Side-chain swaps in a minibinder for a plant Rho-GAP domain

The target is the Rho-GAP domain of Rho GTPase-activating protein 1 from Arabidopsis thaliana.

Target sequence: VSTESMQLSYDSRGNCVPTILLLMQNCLYSQGGLQAEGIFRLTAENSEEEAVREQLNRGFIPERIDVHCLAGLIKAWFRELPTSVLDSLSPEQVMQCQTEEENVELVRLLPPTEAALLDWAINLMADVVQYEHLNKMNSRNIAMVFAPNMTQMDDPLTALMYAVQVMNFLKTLIEKTLRER

Starting binder sequence: SDEELRKEVRRAVEEVFRKYGGTPPEMFERIVDVIVMLLNQNPELIPDLDFFIEHDLKPIFFG

Computed backbone of the complex, before any changes:
Amino acid sequence: VSTESMQLSYDSRGNCVPTILLLMQNCLYSQGGLQAEGIFRLTAENSEEEAVREQLNRGFIPERIDVHCLAGLIKAWFRELPTSVLDSLSPEQVMQCQTEEENVELVRLLPPTEAALLDWAINLMADVVQYEHLNKMNSRNIAMVFAPNMTQMDDPLTALMYAVQVMNFLKTLIEKTLRER
Amino acid sequence: SDEELRKEVRRAVEEVFRKYGGTPPEMFERIVDVIVMLLNQNPELIPDLDFFIEHDLKPIFFG
């Protein structure tokens, strides 16, 4: 797990990210996951997620994977990183940003690896939002379910306050991405 | 109203901790304050606040 990034690939935007993320994304998309109601918000059976995780860890890709299971595994991948995507930024820096311009500047402070992961995730979330009329997930909904998986805090109140700000940060970037498409 | 919303948020947070075996944290009222602030900034979540608190925020409280 600590070396889940030993094999990297390029996504369609040029982001160099772990191949496993692109694999899960492709499976999700090909099975109609972007059109599934509540995608990323609803959960699959715990036993199914564990079984698929074990198969993927062995390098085996099941022919059919529950789209809610894939979504949960993608979120878990970010949650289980030893250092969360946004950990290189201080909570103060994140909490002080209020405008789109400030949030964009914050992204520029990320190291290349984290920036690539964030861009990949933002575009995945934007793809989900483009199918909102079918999946019922708007930009806030998807940002909300991802935000807790991109930060680690010890204190419950601090964790909540920070997750709220991260949600707003993600929402802003998703909406900017959609506007520019 | 804000007082009505706060009452509903408090109820929902208490229910989550009751369902999942937790004792409300020492900072319970501050947690309620932050959630009310969030809902005021995102009012479309208010009709579904029980779902929002139980499913979207639960990971923050319990991991």

Every structure described here, and every gain, loss or lack of change in binding, is computed rather than measured.

Step 1 puts phenylalanine in place of Leu38 and arginine in place of Phe51 in the binder. Predicted affinity for this pair of swaps is compromised. Leu38, in helix 2, originally rests against the target's Met144 and Val164, and Phe51, in helix 3, against the target's Arg41. The variant cannot be placed reliably on the target, so its contacts are unknown. Extra bulk at 38 or a positive charge facing Arg41 could each be responsible. The starting design remains the parent sequence, on which the next swap is made.

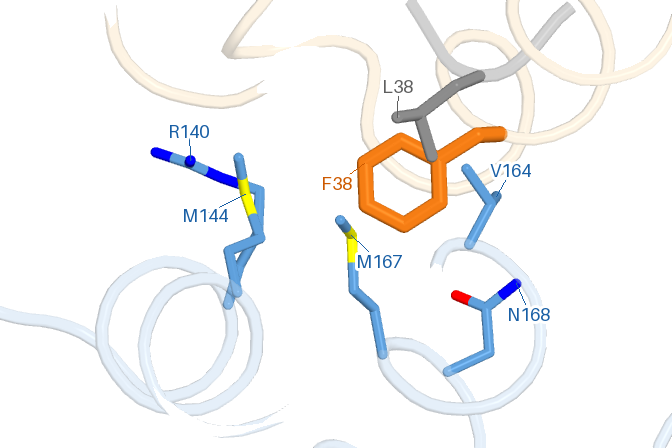
Phenylalanine in place of Leu38, with the old side chain gray, the new one orange, and target residues including Met144 and Val164 blue. These views use one predicted model apiece and draw its polar contacts as dashes; the text counts only contacts that most of the models share.

Step 2 tries tryptophan in place of Phe51. Under this swap, the computed affinity hardly moves. The larger ring keeps the contact with the target's Arg41, donates a hydrogen bond to its backbone and reaches the neighbouring Leu42 and Thr43. Touching more of this target loop brings no evident benefit, and Phe51 stays.

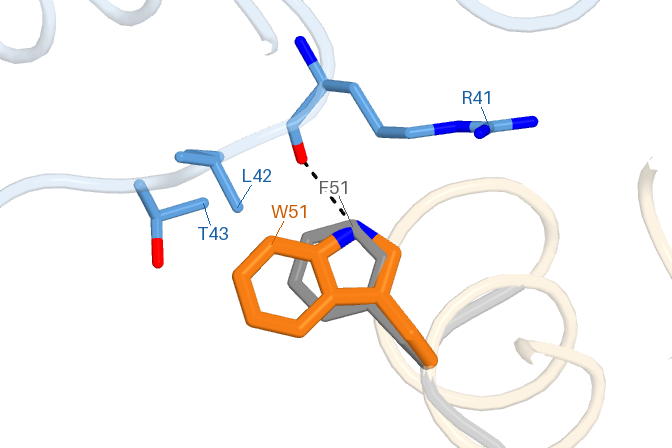
Tryptophan in place of Phe51 beside target Arg41, Leu42 and Thr43, with the old binder laid onto the new pose.

Step 3 puts methionine in place of Phe51. If this swap is made, binding is predicted to be better. Methionine lies against the target's Arg41, as the ring does in the parent sequence. Elsewhere, binder Leu38 gains contact with target Leu160, while binder Asn42 loses its hydrogen bond and packing with target Arg140. A slimmer, flexible side chain may let the binder settle differently, though the local contacts do not explain the gain. Met51 is carried forward.

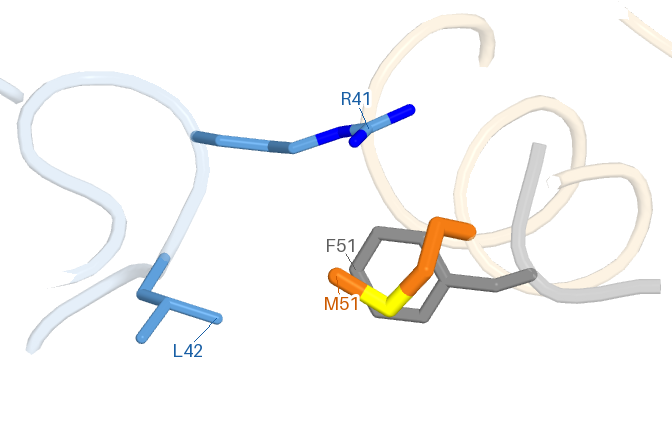
Methionine in place of Phe51, with target Arg41 and Leu42.

Step 4 puts threonine in place of Asp56, in helix 3. This variant is predicted to bind far more strongly. Aspartate forms a salt bridge with target Arg41 and touches target Met144, whereas threonine sits against target Leu160. Binder Leu45 now reaches target Met167, and binder Met51 reaches target Asn141 and Met144. Some contacts disappear, including the salt bridge from binder Asp48 to target Arg41. A plausible reading is that holding a carboxylate against this largely nonpolar surface costs more in lost hydration than the salt bridge repays. Thr56 joins the parent sequence.

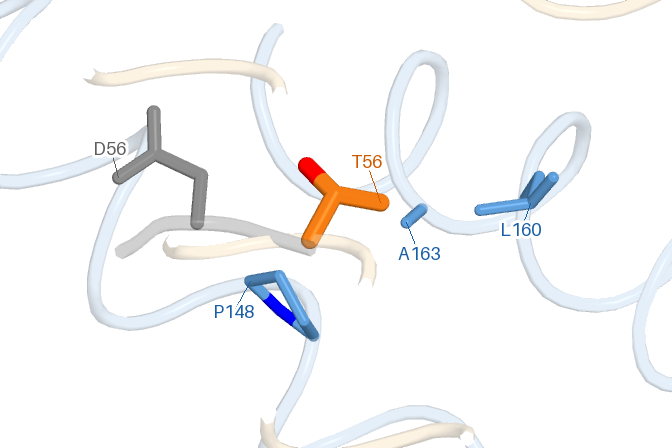
Threonine in place of Asp56 near target Pro148, Leu160 and Ala163, with the old binder laid onto the new pose.

Step 5 tries glutamine in place of Arg30, in helix 2. Edited this way, the binder is expected to hold the target about as strongly. Both side chains lean on the target's Leu157, which suggests that the contact depends on their methylene groups and has little need of a charge. Arg30 is retained.

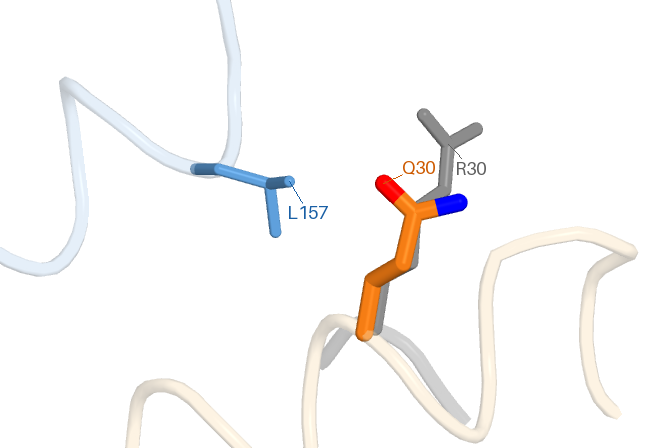
Glutamine in place of Arg30, next to target Leu157.

Step 6 combines isoleucine in place of Val34 with alanine in place of Leu38, both in helix 2. Modelled affinity for the combination is reduced. Isoleucine keeps valine's contacts with target Leu157 and Leu160 and adds Met161. Leu38 spans target Leu160, Met161 and Val164, but alanine reaches only Val164, and binder Met37 also loses touch with Met161. Uncovering this hydrophobic patch is a likely cause, although the two swaps are not separated. Neither is kept.

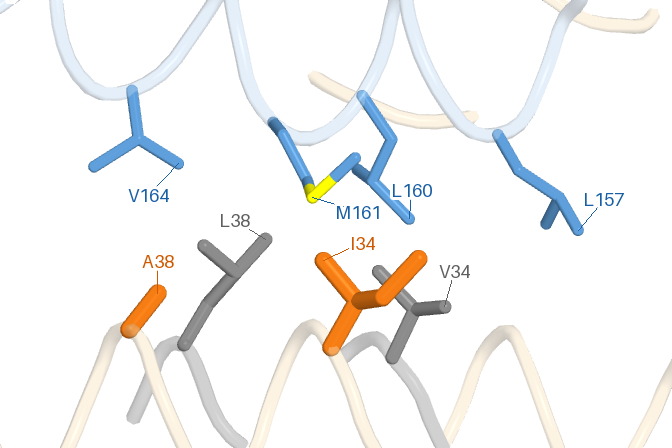
Isoleucine in place of Val34 and alanine in place of Leu38, with target Leu157, Leu160, Met161 and Val164.

Step 7 again puts isoleucine in place of Val34, now with glycine in place of Phe52. Under these swaps, predicted affinity moves downward. Position 34 touches target Leu157 and Leu160 with either side chain. The Phe52 ring covers target Met144 and Val164, while glycine only grazes Met144. Glycine removes nonpolar surface and may also loosen helix 3. Isoleucine is present in both this variant and the previous one, however, so it may share the blame. The parent sequence is unchanged.

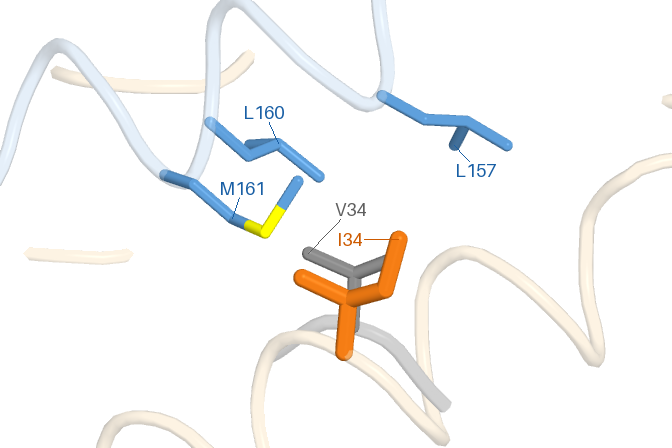
Isoleucine in place of Val34, with target Leu157, Leu160 and Met161.

Step 8 puts valine in place of Pro59 and methionine in place of Phe61, toward the end of helix 3. If both swaps are made, binding is expected to be better. The partners stay the same: target Pro148 for position 59 and target Pro156 for position 61. Among the shifts elsewhere, binder Ile35 regains target Leu160, binder Asn42 forms a hydrogen bond with target Asn168, and binder Lys58 no longer sits near the like-charged target Arg79. Replacing proline restores a backbone amide hydrogen and may make the helix more regular, but the gain belongs to the pair. Both enter the parent sequence.

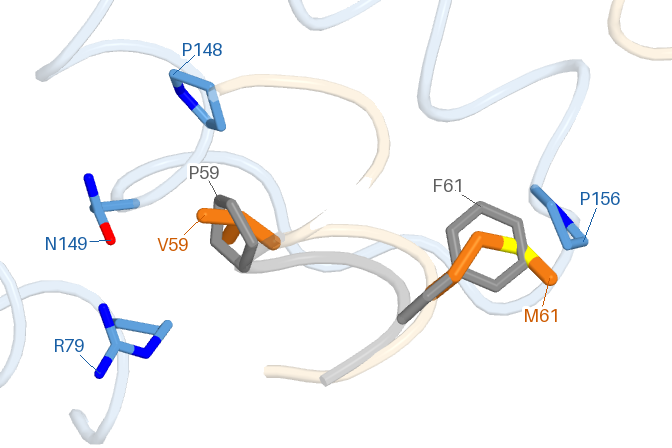
Valine in place of Pro59 and methionine in place of Phe61, with target Arg79, Pro148, Asn149 and Pro156.

Step 9 tries proline in place of Phe52. The variant is predicted to bind much less strongly. Proline still touches target Met144 but falls short of Val164, and a few new contacts elsewhere do not compensate. Like glycine, proline lacks the reach of the aromatic ring and is a poor fit within a helix, so both lost packing and a disturbed backbone may contribute. Phe52 stays.

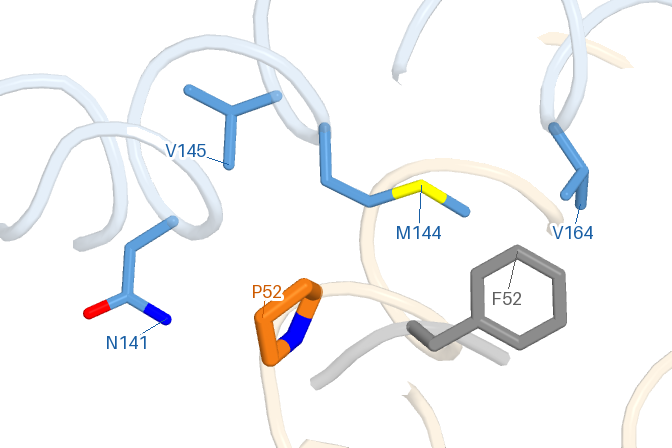
Proline in place of Phe52, with target Asn141, Met144, Val145 and Val164.

Step 10 puts phenylalanine in place of Leu38, this time alone. With this swap, the binder is expected to hold the target far less strongly. The ring meets the same target residues as leucine, namely Leu160, Met161 and Val164. Nearby, though, binder Met37 loses target Met161, and binder Asn42 loses its hydrogen bond to target Asn168. The rigid ring probably fits poorly and pushes its neighbours off the surface. Taken with the alanine-containing variant, this suggests a site suited to leucine's size and shape. Leu38 is retained.

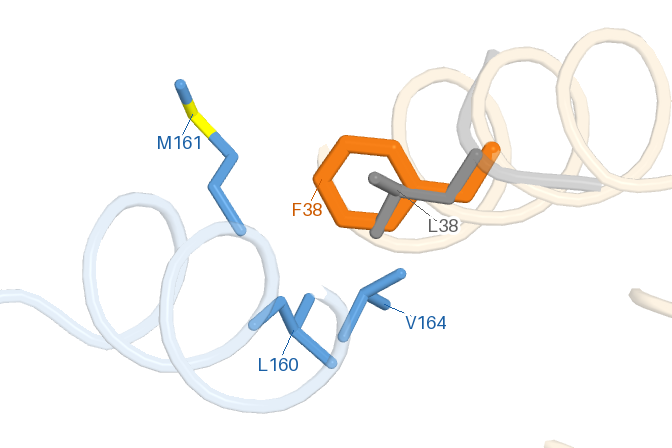
Phenylalanine in place of Leu38, with target Leu160, Met161 and Val164.

Step 11 pairs serine in place of Arg30 with phenylalanine in place of His55. Computed affinity for the pair is severely compromised. Serine scarcely reaches target Leu157, on which arginine rests. His55, in helix 3, hydrogen-bonds to the backbone of target Arg41 and lies against Arg41 and Val145. Phenylalanine cannot make that bond and instead sits among target Met144, Pro148, Ala163 and Val164. Its neighbours rearrange, with binder Phe52 leaving Met144 and binder Thr56 leaving Pro148. The ring may be competing for surface that is already occupied, but the shortened side chain at 30 could matter too. Both swaps are dropped.

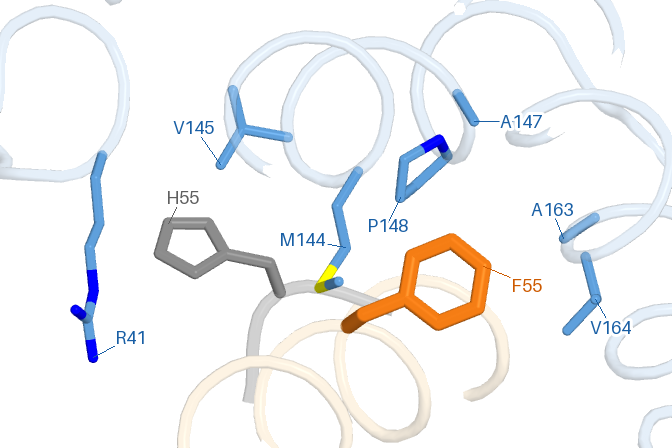
Phenylalanine in place of His55, with target residues including Arg41, Met144, Val145, Pro148 and Val164.

Step 12 puts methionine in place of Ile31 and tyrosine in place of Met51. Under these swaps, modelled affinity stays about level. In helix 2, Met31 makes fuller contact with target Leu157 and Leu160, which isoleucine only brushes. Tyr51 keeps target Arg41 and Met144, trades Asn141 for Val145, and hydrogen-bonds to the Arg41 backbone. Meanwhile, binder His55 moves its hydrogen bond from that backbone to the backbone of target Val145, and binder Asp48 switches its salt bridge from target Arg140 to Arg41. The exchanges appear to balance, and the parent sequence stands.

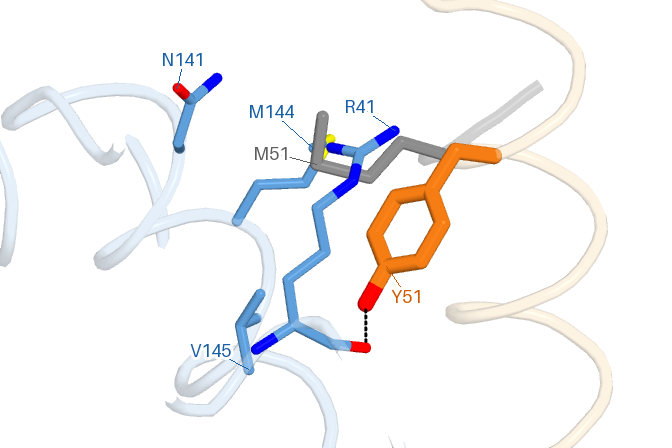
Tyrosine in place of Met51, with target Arg41, Asn141, Met144 and Val145.

Step 13 puts phenylalanine in place of Arg30 and glutamine in place of Asn42, in the loop after helix 2. If these swaps are made, binding is predicted to be poorer. Position 30 still rests on target Leu157, position 42 still hydrogen-bonds to target Asn168, and binder Met27 gains target Pro156. The contacts do not account for the decline. Neither swap is carried forward.

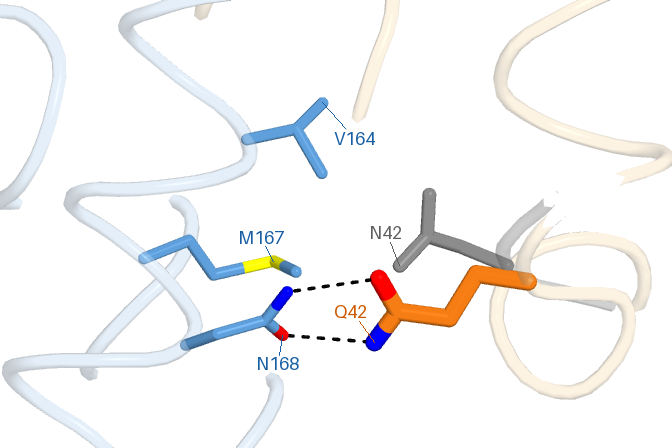
Glutamine in place of Asn42, with target Val164, Met167 and Asn168.

Step 14 puts glutamine in place of Leu45, in the same loop, and serine in place of Gly63, at the binder's C-terminus. This variant is expected to bind less strongly. Leucine lies against target Arg140 and Met167, whereas glutamine turns to target Asn168 and Lys171. Binder Asp48 also loses its salt bridge to target Arg140 and its hydrogen bond to target Asn141. Position 63 makes only glancing contact with target Arg79 either way. That points to the polar swap at 45 as the likelier cause, without isolating it. The parent sequence is kept.

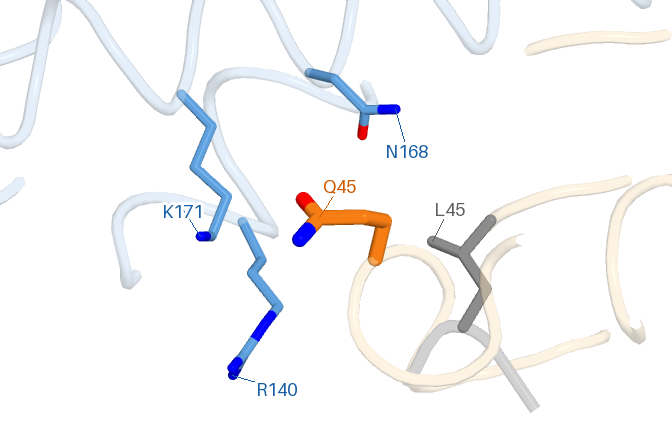
Glutamine in place of Leu45 near target Arg140, Asn168 and Lys171, with the old binder laid onto the new pose.

Step 15 tries asparagine in place of Thr56. So edited, the binder is predicted to bind about as strongly. Both residues touch target Pro148. Binder Val59 gains target Arg79, while binder Asn42 loses its hydrogen bond to target Asn168. Asparagine is close to aspartate in shape but neutral, which supports the inference that the gain in step 4 comes mainly from removing the charge. Thr56 stays.

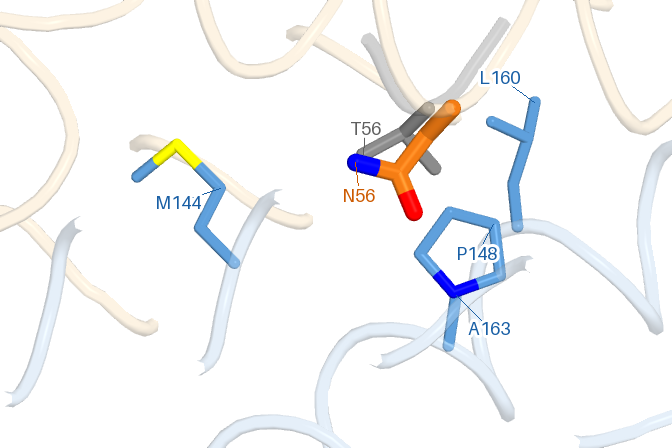
Asparagine in place of Thr56, with target Met144, Pro148, Leu160 and Ala163.

Step 16 makes two loop swaps, isoleucine in place of Leu45 and glutamine in place of Asp48. Predicted affinity for the pair is essentially unaltered. Isoleucine keeps target Met167 but loses Arg140. Glutamine gives up aspartate's salt bridge to target Arg140 and hydrogen bond to target Asn141, and only skims the surface. Those polar links therefore seem dispensable, perhaps because water competes for them, and nonpolar contact with Met167 may matter more. The swaps are not adopted.

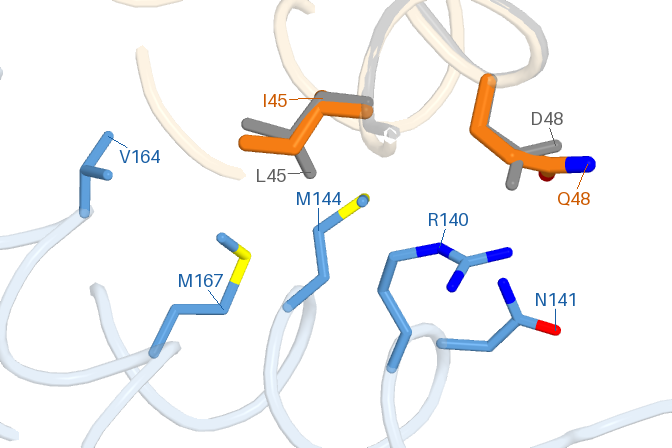
Isoleucine in place of Leu45 and glutamine in place of Asp48, with target residues including Arg140, Asn141 and Met167.

Step 17 puts alanine in place of Val13, in helix 1. Under this swap, computed affinity does not appreciably move. Neither side chain has a lasting contact with the target, and the binder's fold appears to tolerate the smaller one. Val13 is retained.

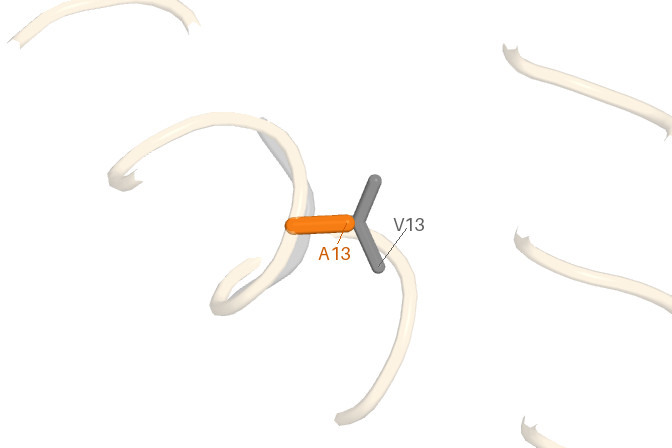
Alanine in place of Val13, with no target residue close enough to be drawn.

The best design overall is the parent sequence from step 8, carrying Met51, Thr56, Val59 and Met61. Its interface is modelled with confidence, and it is predicted to bind far more strongly than the starting design.

Final binder sequence: SDEELRKEVRRAVEEVFRKYGGTPPEMFERIVDVIVMLLNQNPELIPDLDMFIEHTLKVIMFG

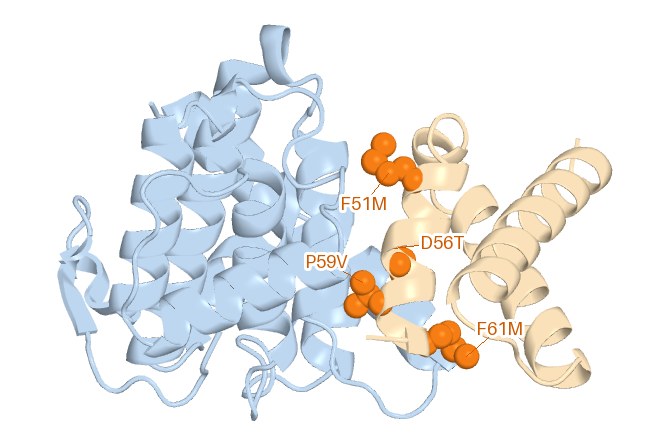
The whole final complex, with the target pale blue, the binder pale orange and the side chains that differ from the start shown as orange spheres.

The predictions favor a binder that covers the target's hydrophobic helical face with well-fitted nonpolar side chains. On binder helix 2, Val34, Ile35, Met37 and Leu38 together cover target Leu157, Leu160, Met161 and Val164, with leucine the preferred residue at 38. Binder position 30 accepts arginine or glutamine against Leu157. In the binder's loop, leucine or isoleucine at 45 suits target Met167.

On binder helix 3, the predictions favor methionine over phenylalanine at 51, phenylalanine at 52 against target Met144 and Val164, and a small neutral residue at 56. They also favor valine at 59 together with methionine at 61, against target Pro148 and Pro156, and, less certainly, histidine at 55 beside target Arg41. The clearest things to avoid are a negative charge at 56, an aromatic ring at 38 and proline at 52. Paired swaps also caution against very small residues at 38 or 52 and a polar one at 45. An added hydrogen bond or salt bridge around target Arg41 or Arg140 does not in itself promise better predicted binding.